Design review of a nanobody against a bacterial EthD domain-containing protein

The starting design is a 125-residue nanobody that sits across two helical stretches of a bacterial EthD domain-containing protein. Every structure and outcome here is a model's prediction, untested by experiment.

Target: MIKRVSFLRRKEGMDREAFLAHWTGPHAAIVRQLPGLRGLRFGRVQSWTPEEAAWDGVGEVWFDSIEAAHEAFATEPYLAMLIADRKLFIGEAQSCFVEEQTVVPPPDGR

Starting nanobody: QVQLVESGGGLVQAGGSLRLACIASGRTSDIVTVAWFRQAPGKEREFVAAINLEFGITYYGESVKGRFTISRDNAKNTVYLQMNRLKPEDTAVYFCAAYLRGKRFRLKDLRQYFWGQGTQVTVSS

The two are predicted to dock like this:
Amino acid sequence: MIKRVSFLRRKEGMDREAFLAHWTGPHAAIVRQLPGLRGLRFGRVQSWTPEEAAWDGVGEVWFDSIEAAHEAFATEPYLAMLIADRKLFIGEAQSCFVEEQTVVPPPDGR
Amino acid sequence: QVQLVESGGGLVQAGGSLRLACIASGRTSDIVTVAWFRQAPGKEREFVAAINLEFGITYYGESVKGRFTISRDNAKNTVYLQMNRLKPEDTAVYFCAAYLRGKRFRLKDLRQYFWGQGTQVTVSS
Repeated sequence: MIKRVSFLRRKEGMDREAFLAHWTGPHAAIVRQLPGLRGLRFGRVQSWTPEEAAWDGVGEVWFDSIEAAHEAFATEPYLAMLIADRKLFIGEAQSCFVEEQTVVPPPDGR
Repeated sequence: QVQLVESGGGLVQAGGSLRLACIASGRTSDIVTVAWFRQAPGKEREFVAAINLEFGITYYGESVKGRFTISRDNAKNTVYLQMNRLKPEDTAVYFCAAYLRGKRFRLKDLRQYFWGQGTQVTVSS
């Protein structure tokens, strides 16, 4: 099991609630169609300081392997739709794959 | 369990217009996305346009943006592709595809999409 983590910043000038609504609505509707998707979670970033966090959101998607994830994201029409949809609301994004090691299990249903 | 029929293809002169229709039948209530693709001889299949049926948001390939419009008829299980200012490089077989809401995705186990048979569009100079 592999997880892809994405850090997202909204487009310059975009309202934060509009970003969150598009991300969790139309964008999520594309992502949940990806073949081989095992899990999907959106995290709304919270800030500790007045400078605001550098990111607005953290997205997490699970696949069986990096190869499964690459195949899924390369599948049309999802590849073309995701490329186009990101231009509507994302100003900057950084992503990586992580192999998770559970030290303390998260609460049930989370 | 979903069948798609394309119509509206044909021969047209450059600068002209055509309207393609993608008519869905069968278990259409599970369709969440309809997309158009095209394939010219000797080339790979190219994304043309898509519509998300839940949110009504439309997406376009760069080569057709501003010239083509994807839309739907709420009552008829039909998605249209209006093609304006056609160019010879738009000549291709056009396919529609319907993508279903799945509760579980597996790359090999469940078909989550269906293709139409294709309709030829030929743009003469």

Numbering is sequential along each chain, with no antibody scheme. On the first stretch, the binder's Phe55 and Ile57 in CDR2 meet target Pro26, and Val32 in CDR1 rests on target Gln33. On the second, framework Phe37 and Phe47, CDR1 Ala35 and CDR3 Tyr99 surround target Pro77, while Thr33, Ala50 and Tyr59 cover target Met81. Binder Tyr59 also hydrogen-bonds to target Asp85. Each variant carries swaps in the binder and is compared with the template, the best design so far.

If Asn52 to Tyr, Tyr59 to Pro and Leu100 to Gln are built in together, the target is predicted to find the binder an essentially unchanged partner. The pose differs, however. Asn52 only grazed target Ala29, whereas Tyr52 lies against target His70, Phe73, Ala74 and Leu79. Pro59 trades the Asp85 bond for contacts with target Ile66, Glu67 and His70, and Gln100 makes no lasting contact. This tie says little about the original site, and the template stays.

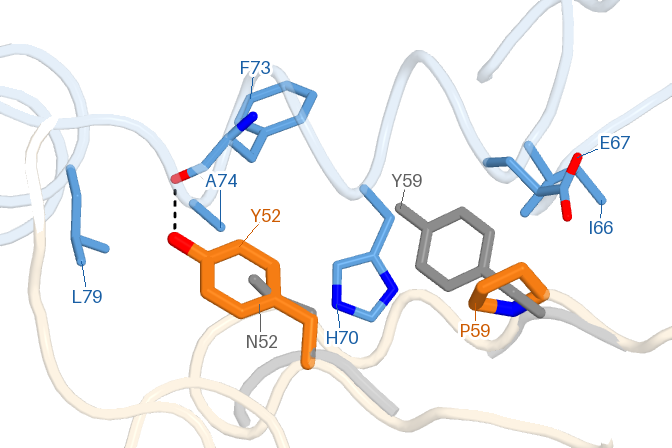
Tyr59 to Pro and Asn52 to Tyr, with the old binder laid onto the new pose, old side chains gray, new ones orange, and target residues including Ile66, His70 and Phe73 blue. Throughout, dashed lines are the polar contacts of just the one model drawn; only those that persist from model to model count as bonds in the text.

In predicted binding, Tyr99 to His, Leu107 to Trp and Leu110 to Thr, all in CDR3, make the binder far inferior to the template. No reliable placement emerges. Tyr99 lay against target Pro77 and Tyr78, Leu107 touched target Pro35, and Leu110 had no stable contact. A smaller ring at 99 or extra bulk at 107 could be responsible.

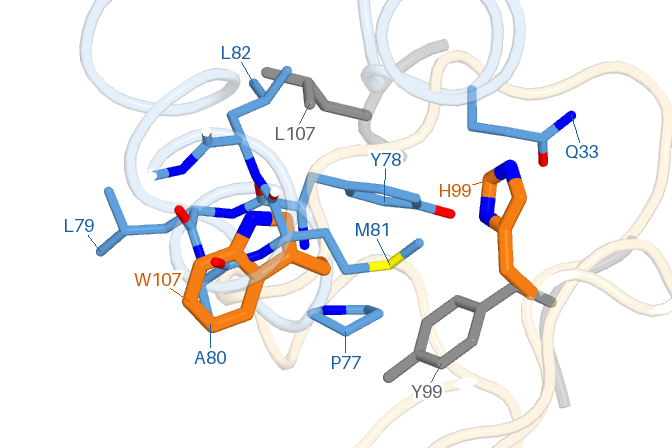
Tyr99 to His and Leu107 to Trp, laid onto the template's pose near target Pro77, Tyr78 and Met81.

According to the model, Glu54 to Ser, Tyr99 to Asn and Phe105 to Val sharply decrease binding, and the pose becomes uncertain. Glu54 and Phe105 only brushed the target, so suspicion falls on losing the ring at 99, though this variant cannot establish that.

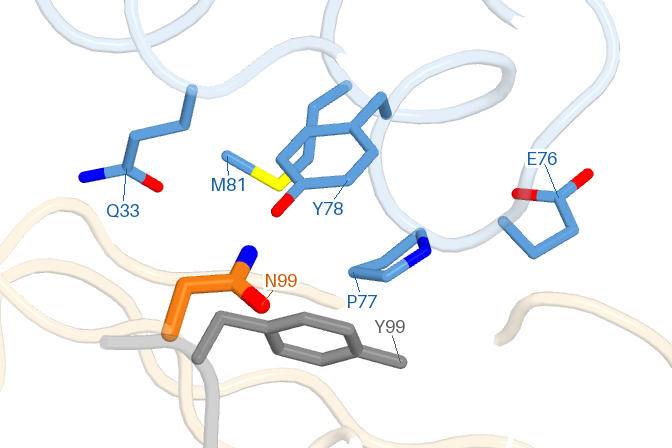
Tyr99 to Asn near target Pro77 and Tyr78.

For Tyr99 to Arg alone, the predicted verdict is a large loss, again without a dependable pose. Aromatic rings stack well on proline, and a flexible, charged arginine probably cannot replace tyrosine's broad face against target Pro77 and Tyr78. The small, polar Asn and His may fall short similarly.

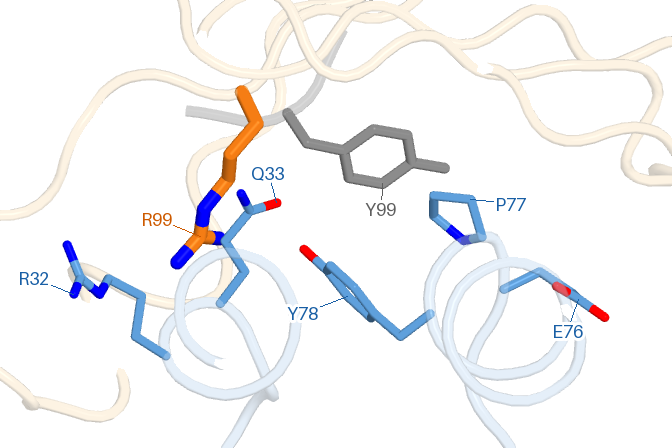
Tyr99 to Arg near target Glu76, Pro77 and Tyr78.

With Val32 to Thr, the target is expected to find the binder about as tight a partner as before. The similarly shaped threonine replaces valine's packing on target Gln33 with a hydrogen bond, apparently an even trade. Val32 stays.

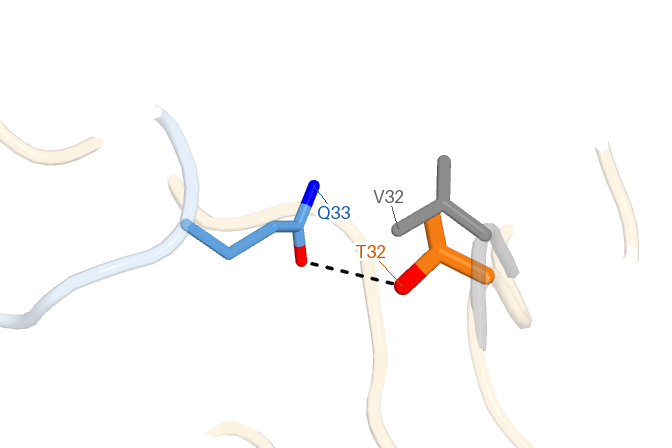
Val32 to Thr beside target Gln33.

For modelled binding, Val32 to Pro leaves the binder inferior to the template, with no trustworthy pose. Proline restricts the backbone and removes its amide hydrogen, which may distort CDR1 where it meets target Gln33.

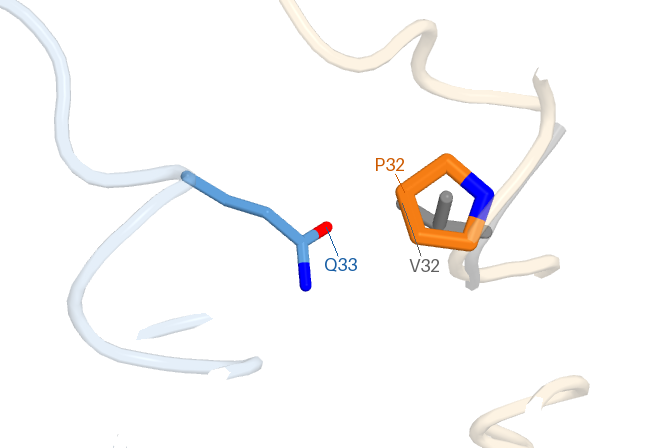
Val32 to Pro beside target Gln33.

The model has Tyr59 to Phe, Gly102 to Asp and Leu107 to Phe decreasing binding, and cannot place the variant reliably. Phenylalanine keeps the ring that lay on target Ile30, Met81 and Ala84 but lacks a hydroxyl for Asp85. That is a plausible cause, as is replacing the flexible Gly102 near target Gln33 or enlarging Leu107.

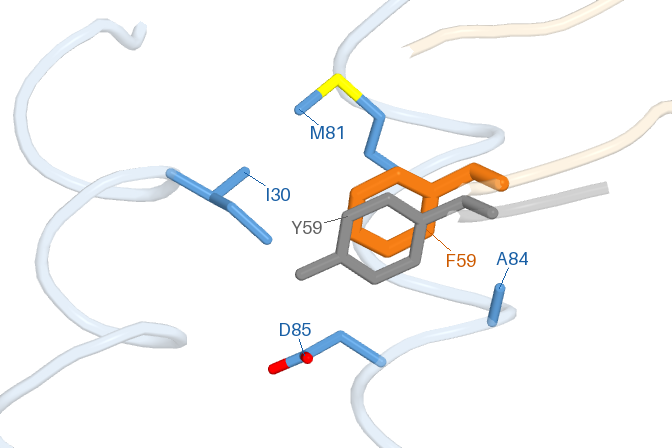
Tyr59 to Phe among target Ile30, Met81, Ala84 and Asp85.

Val32 to Ala comes out as a predicted gain. Alanine makes only light contact with target Gln33, but the neighboring binder Thr33 now hydrogen-bonds to that glutamine. Trimming the side chain seems to make room for this bond. Ala32 enters the template.

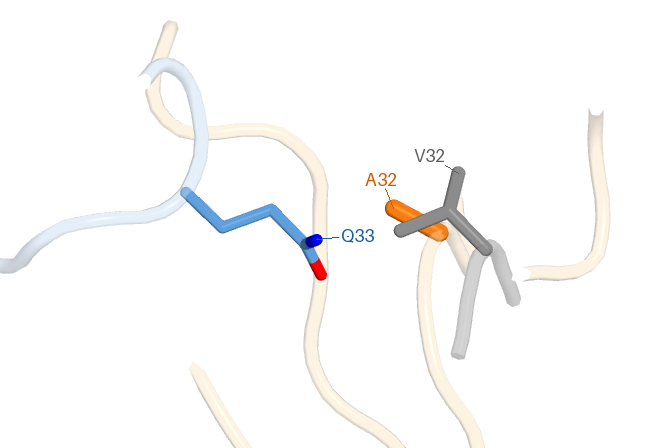
Val32 to Ala beside target Gln33.

If Phe55 to Tyr is introduced, the target should, by prediction, notice little difference. Both rings cover target Gly25, Pro26 and Ala29, and the hydroxyl adds no hydrogen bond to the target. The template keeps Phe55.

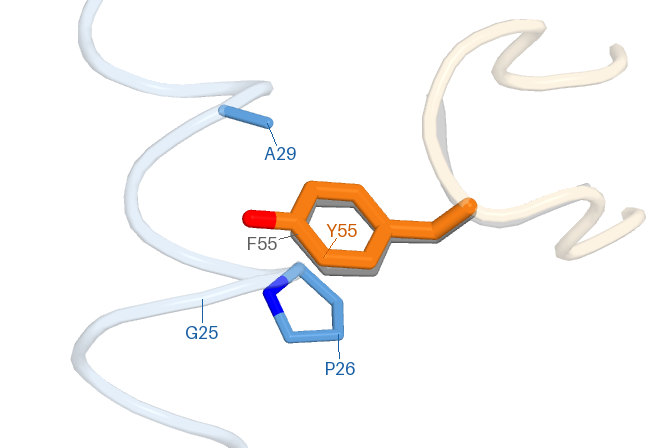
Phe55 to Tyr against target Gly25, Pro26 and Ala29.

In computed binding, Thr33 to Lys puts the binder far below the template, and no clear pose forms. Threonine both bonded to target Gln33 and touched Met81. A long, charged lysine probably fits poorly into this partly nonpolar space between the helices.

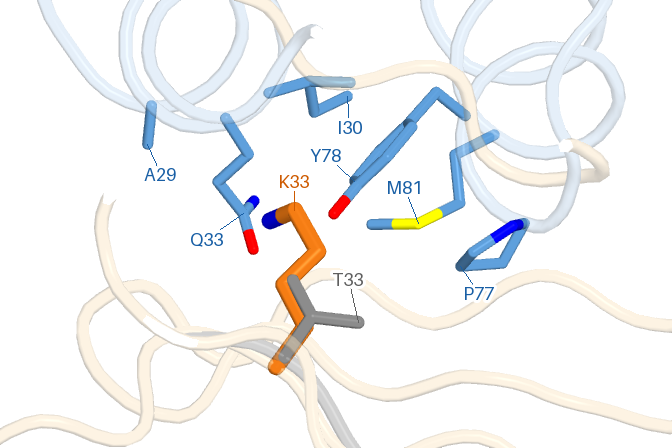
Thr33 to Lys, laid onto the template's pose near target Ile30, Gln33 and Met81.

According to the model, Leu100 to Arg increases binding. Leucine grazed target Gln33, whereas Arg100 hydrogen-bonds to it through the backbone. Binder Arg101 settles against target Arg32, while Phe105 leaves target Leu37. The benefit may come from CDR3 repositioning, since the new bond does not use the charged group. Arg100 joins Ala32 in the template.

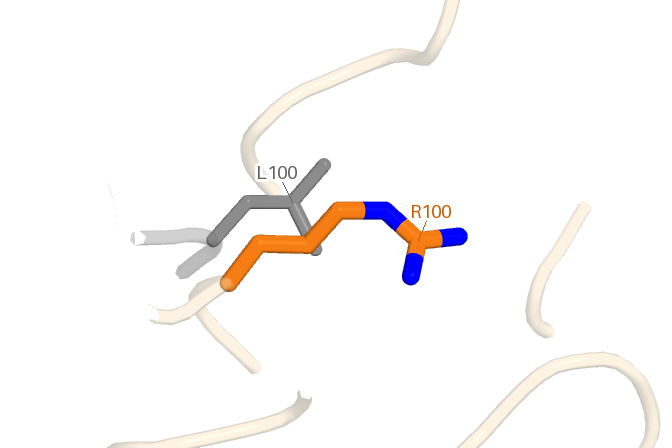
Leu100 to Arg, with no target residue close enough to be drawn.

The predicted verdict on Ala32 to Leu is a large loss. Leucine presses more fully on target Gln33, but the pose shifts and the contacts made by binder Arg100 and Arg101 disappear. With alanine ahead of valine and threonine, and leucine doing badly, space here looks limited.

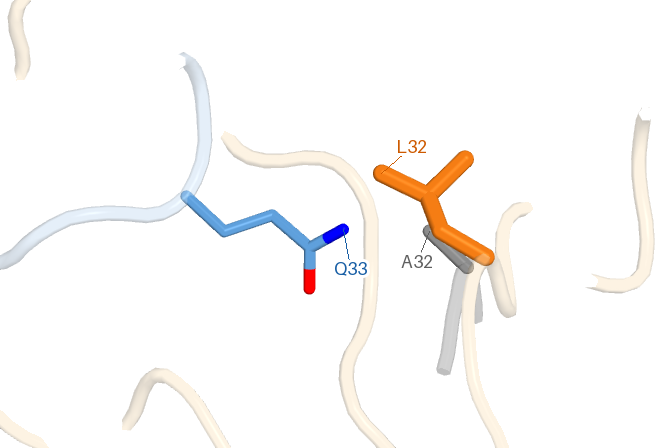
Ala32 to Leu beside target Gln33.

Given Thr33 to Ser, the target is predicted to find the binder a much looser partner. Serine still touches target Met81 but loses the Gln33 bond despite keeping a hydroxyl. The binder shifts, Phe47 leaves target Pro77, and the Arg100 and Arg101 contacts go, although Leu107 reaches target Gly36. Threonine's methyl group may be what holds its hydroxyl in position.

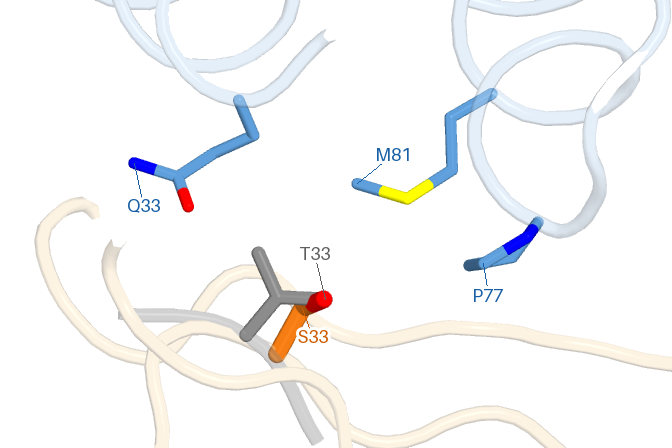
Thr33 to Ser near target Gln33, Pro77 and Met81.

For expected binding, Thr33 to Pro, Phe55 to Arg and Tyr59 to Pro leave the binder far inferior to the template, without a credible pose. Together they remove the side chains bonded to target Gln33 and Asp85 and the ring over Pro26, so blame cannot be divided.

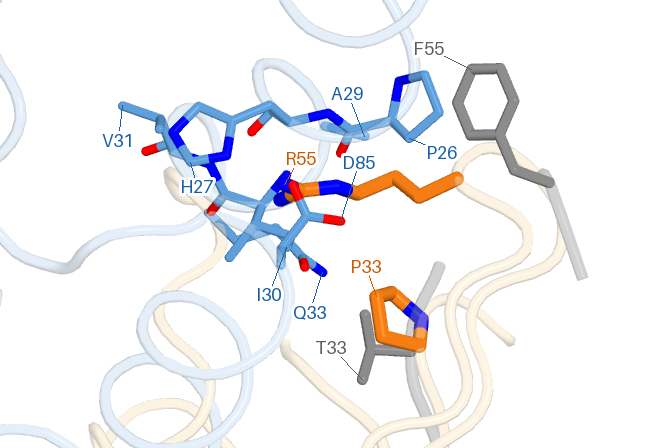
Phe55 to Arg and Thr33 to Pro, laid onto the template's pose near target Pro26, Ile30 and Gln33.

In the model, Ala32 to Pro, Tyr59 to His and Arg101 to Val greatly decrease binding. The nanobody docks differently: Pro32 meets target Ala74 and Leu79, His59 meets Glu67, and Val101 meets Glu76. These contacts apparently do not make up for the old ones at target Gln33, Asp85 and Arg32.

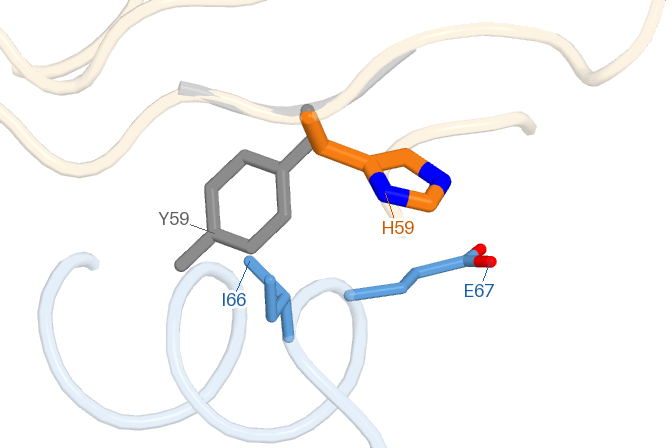
Tyr59 to His near target Ile66 and Glu67, with the old binder laid onto the new pose.

Arg104 to Lys earns a neutral predicted verdict. Arginine had no lasting target contact, and lysine just brushes target Thr75 in a different pose. The contacts do not explain why so mild a swap moves the binder. Arg104 stays.

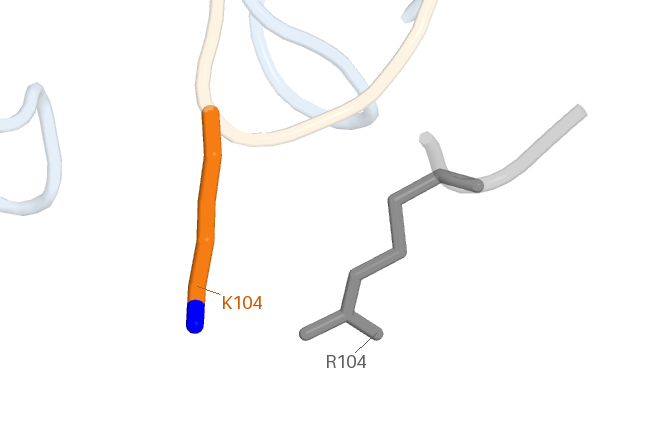
Arg104 to Lys, with the old binder laid onto the new pose and no target residue close enough to be drawn.

If Arg100 to Thr, Gly102 to Asp and Lys103 to Arg go in, the target is expected to find a looser partner. The backbone bond to target Gln33 is lost, along with light contacts from 102 and 103 around target Arg32. This part of CDR3 seems to disengage, though no single swap can be blamed.

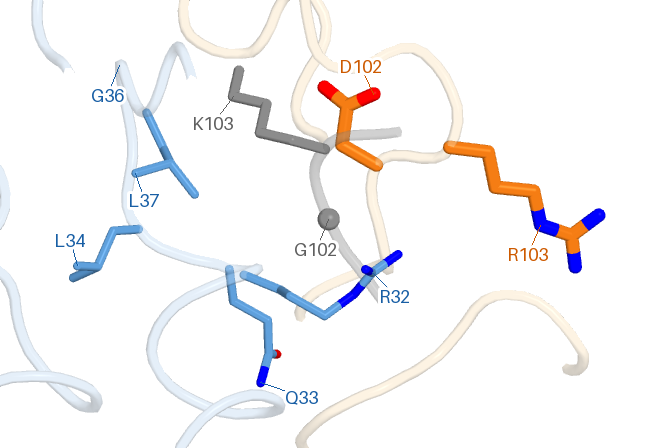
Gly102 to Asp and Lys103 to Arg near target Arg32, Gln33 and Leu37.

In predicted binding, Asn52 to Leu, Phe55 to Tyr and Leu110 to Asp make the binder far superior to the template. Where asparagine grazed target Ala29, leucine nestles against Pro26, Ala29, Ile30 and Met81, a nonpolar patch spanning both helices. Tyr55 keeps target Gly25 and Pro26, and Asp110 makes no stable contact. Binder Tyr59 leaves target Ile30, and the Arg100 and Arg101 contacts lapse. Leu52 is the likeliest contributor, as Tyr55 was neutral earlier, but it is not tested alone. All three swaps are kept.

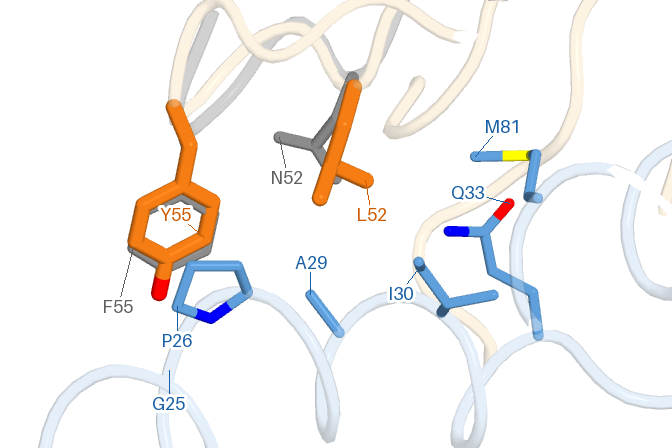
Phe55 to Tyr and Asn52 to Leu against target Pro26, Ala29, Ile30 and Met81.

That variant is the best overall. It carries Ala32, Leu52, Tyr55, Arg100 and Asp110, has a confidently modelled interface, and is predicted to bind far better than the start.

Final nanobody: QVQLVESGGGLVQAGGSLRLACIASGRTSDIATVAWFRQAPGKEREFVAAILLEYGITYYGESVKGRFTISRDNAKNTVYLQMNRLKPEDTAVYFCAAYRRGKRFRLKDDRQYFWGQGTQVTVSS

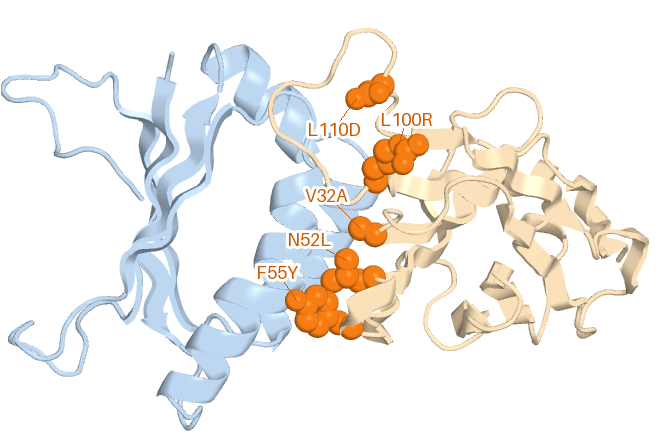
The final complex, with the target pale blue, the binder pale orange and the side chains that differ from the start as orange spheres.

The predictions favor nonpolar cover of the two helices, with hydrogen bonds to target Gln33 and Asp85. On the binder, that means Tyr99 against target Pro77 and Tyr78, supported by the unvaried Phe37 and Phe47, and Phe or Tyr at 55 over target Pro26. Position 33 favors threonine, which reaches both Gln33 and Met81 of the target, with a small alanine beside it at 32. Leucine at 52 and tyrosine at 59 appear to suit the surface from target Ile30 to Asp85, though that evidence comes only from combined swaps. Arginine helps at 100, but its contact does not persist in the final design. The predictions disfavor bulk or proline at 32, serine or lysine at 33, and trading the tyrosine at 99 for a charged or small polar side chain.